# Binder design against a CARDB domain-containing protein

Target sequence: MRILHVCTGVMLMATSGLALQSPYHLKVLSWSCQLSPRDAWVRGTVRNIGDRPLQDVRASARVLGRGLRVATNSAPIRARILRPGETASFSVRVPTYFDSKRRCELGFRNPALIQIASLIPDPR

Starting minibinder sequence: QAELEFIFANLGALSMLLGNDEAFRQMLSSPKGKKQAELILRFLKNSADEEERRLYRRFVRKYRRILR

A model of the two together, with the target as the first chain:
């Protein structure tokens, strides 16, 4: 069994037909991306909207530039354990080596680098 | 853009593969699997994210042990 193919296919198919159920565990309340010549700072707050505590959540940020240039970094959110209903802040510095910064993207992962399903609005 | 979304969607699966020698060997036995691994490794090697660089080092270490 090819793990990469199975995981990708199953996840996409399972979410396409379920209009009334949300698989999301996190909801970002607000976030921003401050771009500067040497880096970007991705900051915001996130809430656990699931029914289980989440441990060691990391905010993962990407900065996309021209010509498929990308820089990434991650940092722990400011709560070791984020319980249902709780919020925590995050701040991620992404060093960049390119001047043509276009936009920032945000995501969340556990320590195993598995993405945590999250509702992420446009940045402010 | 499609390549980046593929990489990011599959880092967790890759991390789990490093704990399973048979699955790891099986992924690398196909041309598609080898090409996908090379793409992901190239990205991980140069990442500013220490967690991603750690995954790179774990992958390379296992690759060398299993295929040598």

All structures and all shifts in binding described here are computed predictions, and none has been checked by experiment.

1. Hypothetically, would N to Y at position 10 and L to W at position 17 make the starting binder better or worse? Prediction: Far worse. In helix 1, binder N10 rests against target L4, and binder L17 against target I3. With both enlarged, no reliable bound arrangement emerges. The rings may crowd this patch, but neither change is tested alone. The starting design remains the current lead.

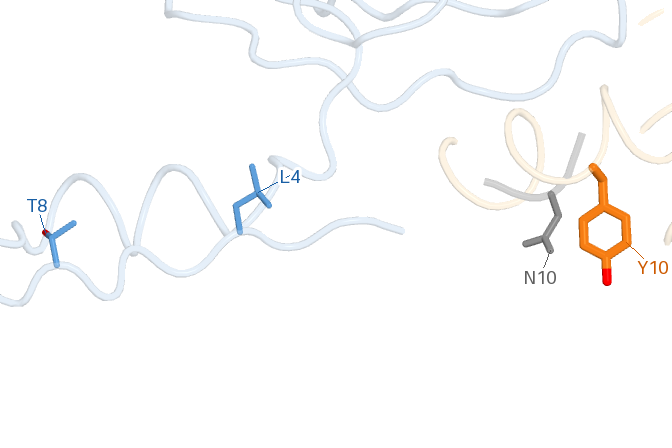
N to Y at position 10 near target L4 and T8, with the old side chain gray, the new one orange and target residues blue. Each close-up shows one of several predicted models, with close polar atoms joined by dashes; the discussion ignores those that don't recur across predictions.

2. Would ordering Q to H at position 36 with E to R at position 51 give a better binder than the current lead? Prediction: No, a much worse one. Binder Q36 in helix 3 only grazes target L4, while binder E51 in helix 4 lies against target R58. The variant cannot be placed with confidence, possibly because two positive charges would meet. Both changes are dropped.

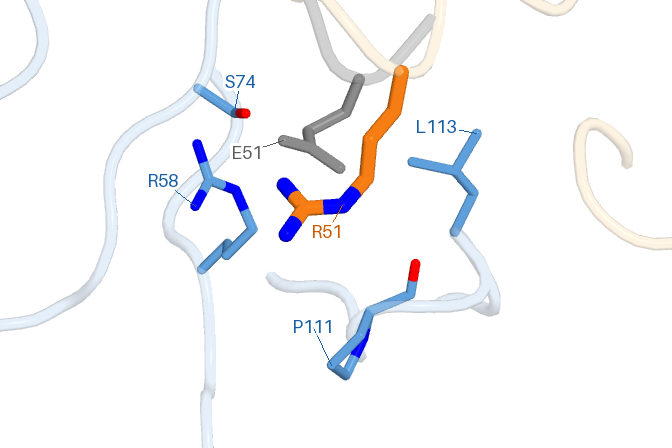
E to R at position 51, with target R58, S74, P111 and L113.

3. How does F to Y at position 8 change binding? Prediction: It erodes binding. Binder F8 in helix 1 sits against target R62 and T72 and makes a backbone hydrogen bond to target Q115. Tyrosine adds just a hydroxyl, yet the docking becomes uncertain, perhaps because that polar group is poorly accommodated. F8 stays.

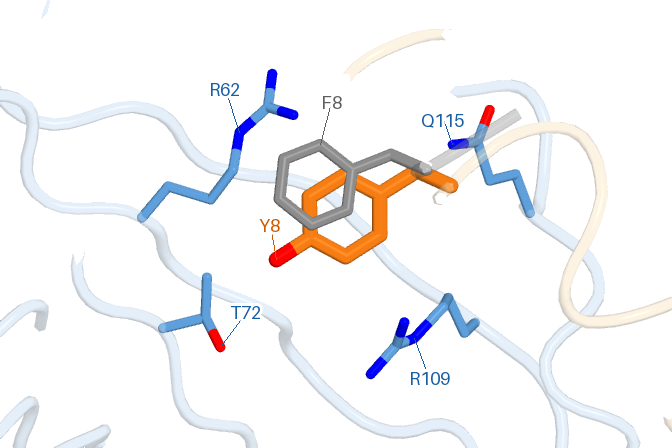
F to Y at position 8, among target R62, T72, R109 and Q115.

4. Does A to G at position 9 improve binding, or is it a liability? Prediction: Neither; it is about neutral. Both residues brush target Q115 from helix 1, suggesting that alanine's methyl group contributes little. The change is not kept.

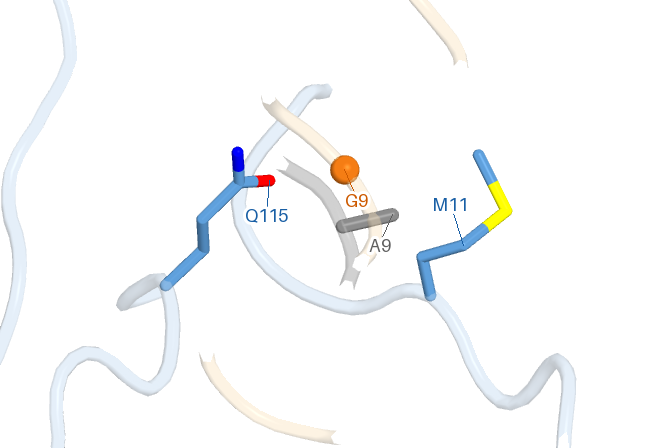
A to G at position 9, with target M11 and Q115.

5. Would E to R at position 51, on its own, make binding worse or better? Prediction: Far worse. Glutamate lies against target R58, whereas arginine leaves no dependable docking, plausibly through charge repulsion. This change alone could account for trial 2, and it is discarded.

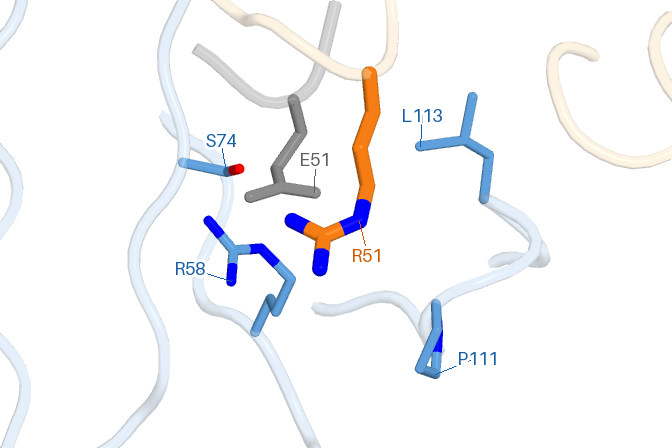
E to R at position 51, near target R58 and L113.

6. Would A to F at position 13 with D to L at position 49 yield a better binder? Prediction: No, a far worse one. Binder A13 in helix 1 skims target I3 and L4. Binder D49, in a loop, nestles against target N73 and S74, hydrogen-bonds to that serine's backbone and side chain, and forms a salt bridge with target R109. Leucine's side chain can make none of these polar links, which may explain why no convincing complex emerges, although F13 could contribute. Neither is kept.

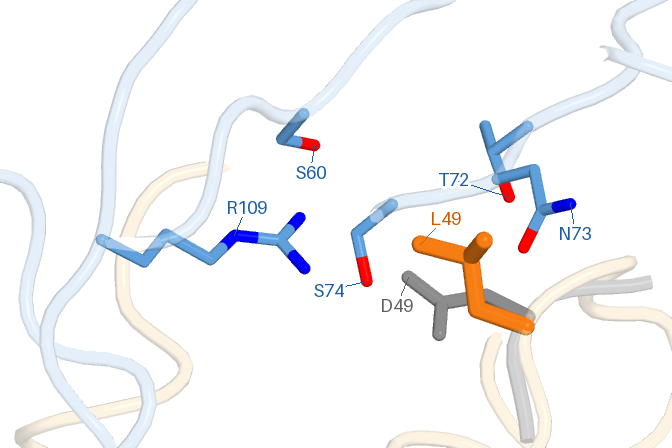
D to L at position 49, overlaid on the earlier pose near target N73, S74 and R109.

7. What do G to N at position 12 and E to L at position 52 do to binding? Prediction: They erode it severely. Binder G12 in helix 1 hydrogen-bonds backbone to backbone with target L113, a close approach that a side chain might obstruct. Binder E52 in helix 4 hydrogen-bonds to target T72 and pairs with target R109. The variant has no trustworthy placement, and the pair is dropped with the blame unassigned.

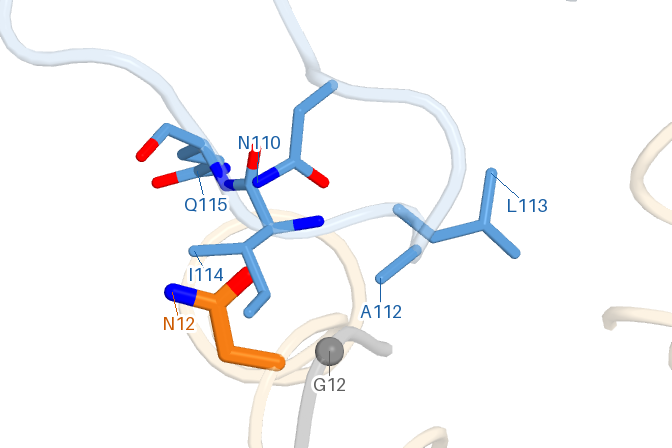
G to N at position 12, overlaid on the earlier pose near target A112, L113 and I114.

8. Do S to N at position 15 and G to Q at position 33 improve binding, or are they a liability? Prediction: They improve binding. Binder N15 in helix 1 grazes target A112 as serine did, and position 33 in helix 3 has no lasting target contact before or after. The binder shifts, and its F8 loses the backbone hydrogen bond to target Q115. These contacts do not explain the gain. Both changes enter the current lead.

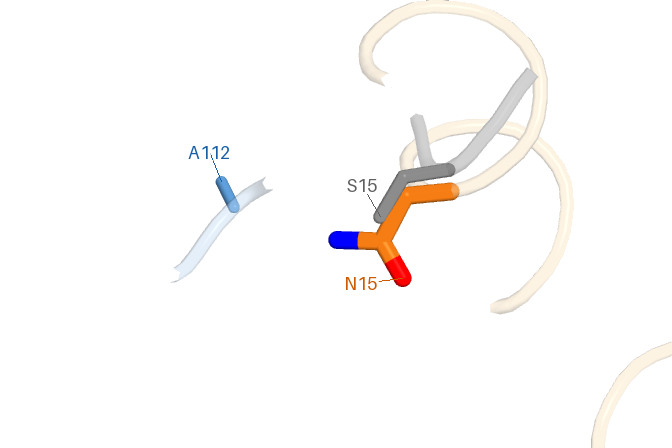
S to N at position 15, beside target A112.

9. Hypothetically, would A to E at position 2 and A to G at position 9 make binding worse or better? Prediction: Neither, to any clear degree. Binder position 2 still makes no consistent contact. The binder resettles and its G9 turns a light touch on target Q115 into a backbone hydrogen bond, without evident benefit. The current lead stands.

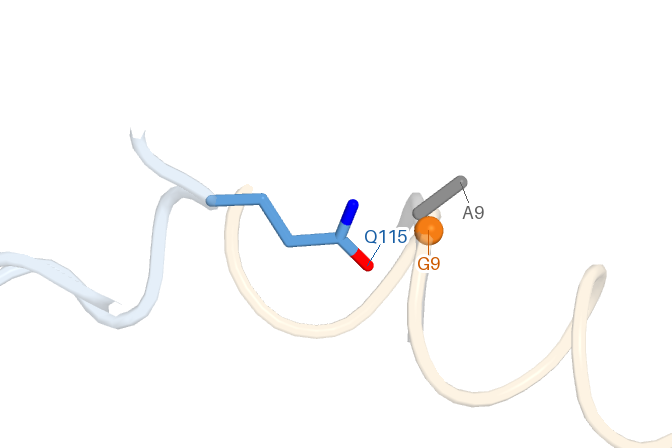
A to G at position 9, beside target Q115.

10. Would ordering F to I at position 8 give a better binder? Prediction: No, a roughly equivalent one. Isoleucine keeps contact with target R62 and trades target T72 for Q115, while the binder moves and its L4 also meets R62. An aromatic ring therefore seems dispensable if the side chain stays hydrophobic. F8 is retained.

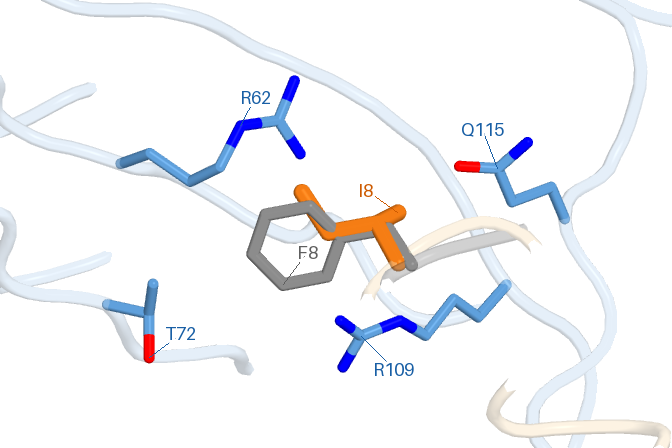
F to I at position 8, among target R62, T72, R109 and Q115.

11. How do F to I at position 8 and D to S at position 49 affect binding? Prediction: They weaken it sharply. The docking that sets binder F8 against target R62 and binder D49 against target S74 and R109 is no longer credible. Since I8 alone is tolerated, suspicion falls on serine, which is shorter than aspartate and cannot form its salt bridge. Both are discarded.

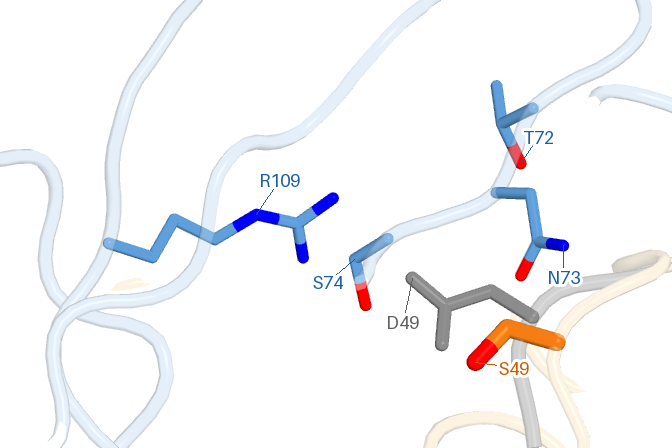
D to S at position 49, overlaid on the earlier pose near target N73, S74 and R109.

12. Are A to G at position 9 and Y to E at position 63 an improvement or a liability? Prediction: An improvement. Binder G9 again makes a backbone hydrogen bond to target Q115, which alanine only brushes. Position 63 in helix 4 has no steady contact in either form. The same bond brings no gain in trial 9, so the contacts leave the cause unclear. Both changes join the current lead.

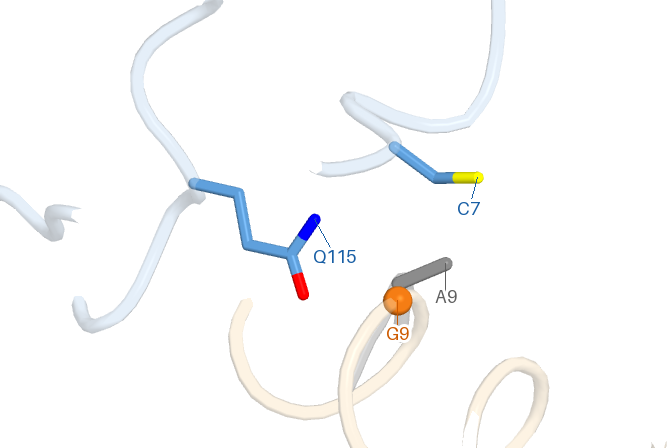
A to G at position 9, with target C7 and Q115.

13. Would F to I at position 8 with Q to P at position 33 make this binder worse or better? Prediction: About the same. Binder I8 keeps phenylalanine's contact with target R62 and adds target Q115, and binder L4 again reaches R62. Proline, like glutamine, makes no regular target contact from position 33. Neither is adopted.

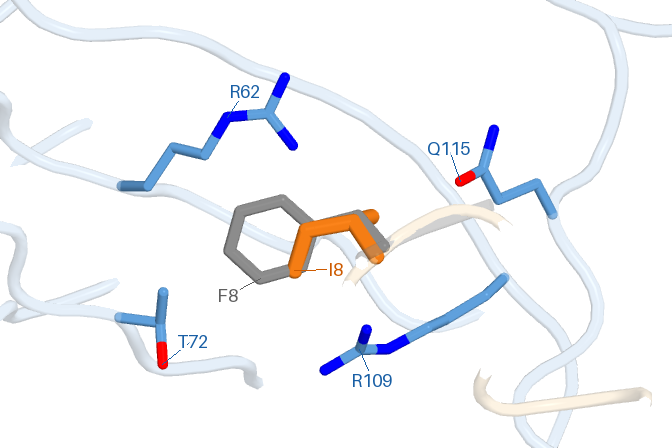
F to I at position 8, near target R62 and Q115.

14. Would E to Y at position 52 deliver a better binder than the current lead? Prediction: No, a much worse one. Tyrosine gives up the salt bridge to target R109 and leans on target T72. Binder D49 regains a hydrogen bond to the backbone of target S74, but binder G12 loses its bond to target L113. The bulky ring may disturb the fit across the interface, and it is not kept.

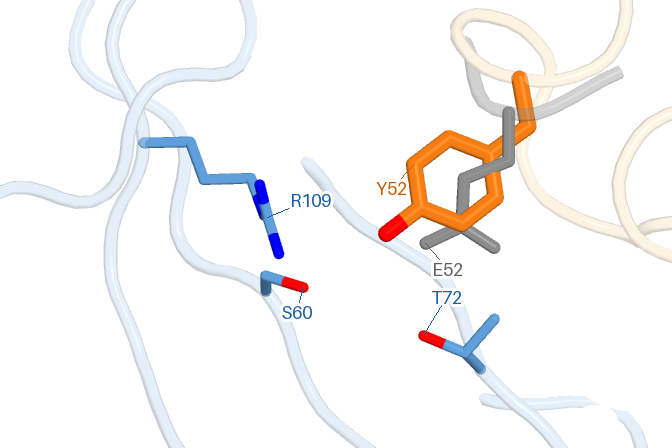
E to Y at position 52, with target S60, T72 and R109.

15. How do E to Y at position 5 and E to W at position 51 change binding? Prediction: They erode it badly. Binder E5 in helix 1 forms a salt bridge with target R62, despite lying near negatively charged target E105, and binder E51 adjoins target R58. No reliable complex is found, perhaps because both arginines lose an acidic neighbor. The current lead is unchanged.

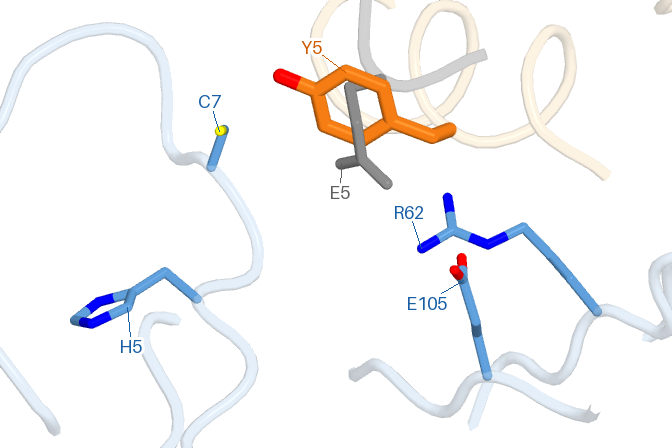
E to Y at position 5, overlaid on the earlier pose near target R62 and E105.

16. Does E to L at position 52 improve binding, or is it a liability? Prediction: It improves binding. Leucine surrenders the salt bridge and only skims target T72 and R109. However, binder E51 now forms salt bridges with target R58 and R109, and binder D49 recovers its bond to the backbone of target S74. Leucine may let these neighbors engage better while avoiding tyrosine's bulk. This points to N12 as the problem in trial 7, although the background differs. L52 joins the current lead.

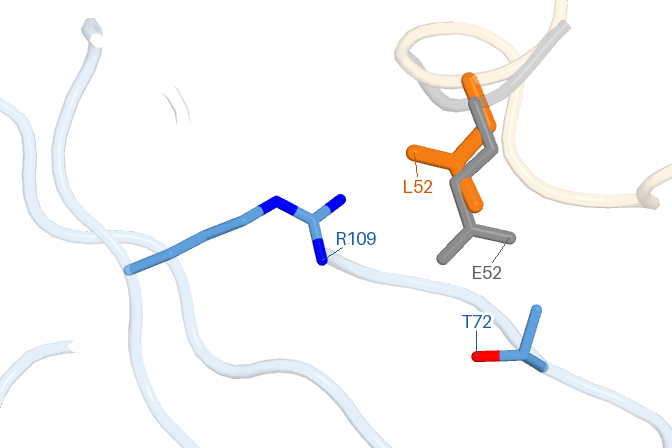
E to L at position 52, beside target T72 and R109.

17. Hypothetically, would E to W at position 5 and F to T at position 8 make binding worse or better? Prediction: Far worse. Binder W5 lies on target R62 and L64 in place of the salt bridge, and binder T8 replaces packing against target R62 and T72 with a hydrogen bond to R62. The binder shifts: its L11 meets target R109, but its D49 and E51 lose packing against target S74 and L113, respectively. The new contacts apparently cannot repay the losses, and both changes are dropped.

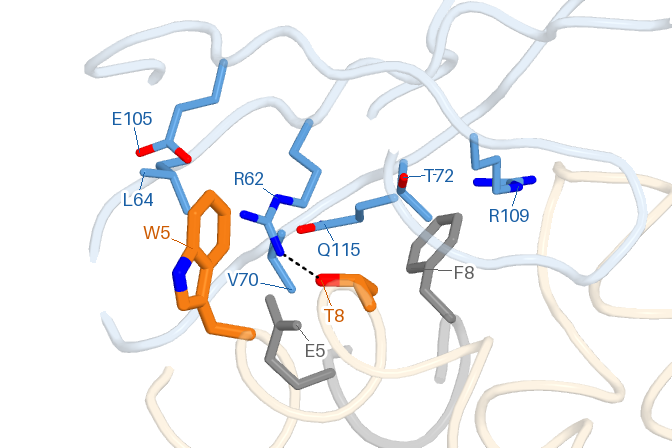
E to W at position 5 and F to T at position 8, near target R62, L64 and T72.

18. Would ordering L to R at position 4 with F to W at position 8 give a better binder? Prediction: No, a far worse one. Binder L4 makes a hydrophobic contact with target V70, and binder F8 fits against target R62 and T72. The variant finds no secure placement, which could reflect the added charge, the larger ring or both. Neither is carried forward.

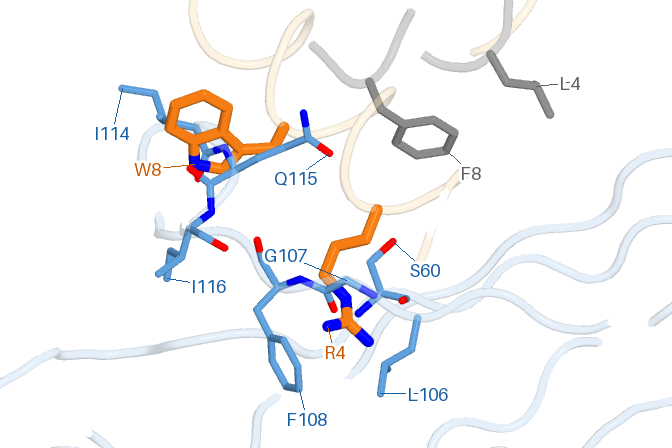
L to R at position 4 and F to W at position 8, overlaid on the earlier pose near target S60, F108 and Q115.

19. What effect do A to S at position 48 and D to L at position 49 have on binding? Prediction: They weaken it greatly. In the binder's loop, A48 rests on target P95 and D49 bonds to target S74 and R109. As with every D49 replacement tried, the docking becomes unreliable. Losing that polar network is the likely cause, although D49 is never changed alone. The current lead stands.

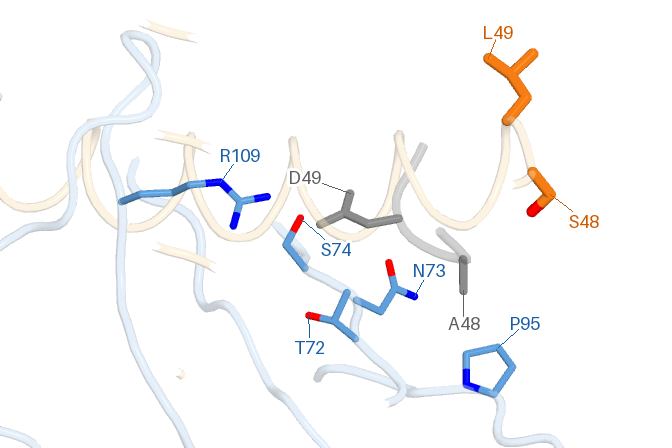
A to S at position 48 and D to L at position 49, overlaid on the earlier pose near target S74, P95 and R109.

The best design overall comes from trial 16 and is predicted to bind far better than the start. It carries G9, N15, Q33, L52 and E63.

Final sequence: QAELEFIFGNLGALNMLLGNDEAFRQMLSSPKQKKQAELILRFLKNSADEELRRLYRRFVRKERRILR

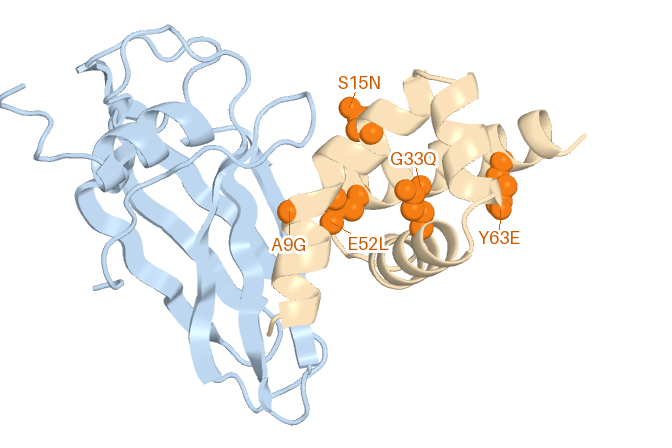
The final complex, with the target pale blue, the binder pale orange and side chains that differ from the start as orange spheres.

The predictions favor acidic binder side chains facing the target's arginines: E5 with target R62, D49 with target R109 and S74, and E51 with target R58 and R109. Of these, only E51 is tested alone. More acid is not always preferred, since leucine outperforms glutamate at binder position 52.

They also favor a hydrophobic residue, phenylalanine or isoleucine, at binder position 8 against target R62. In the final model, binder L4, F43, A48 and L55 add packing against target V70, T72, P95 and L113, respectively. Binder G12 bonds to the backbone of target L113, while binder N15 rests on that residue and bonds to the backbone of target A112.

The predictions argue against arginine at binder position 51 and tyrosine at positions 8 or 52. With less certainty, because the evidence comes from paired changes, they also discourage replacing binder E5 or D49, adding a side chain at position 12, placing a charge at position 4, or introducing larger aromatic rings along the contact face of helix 1.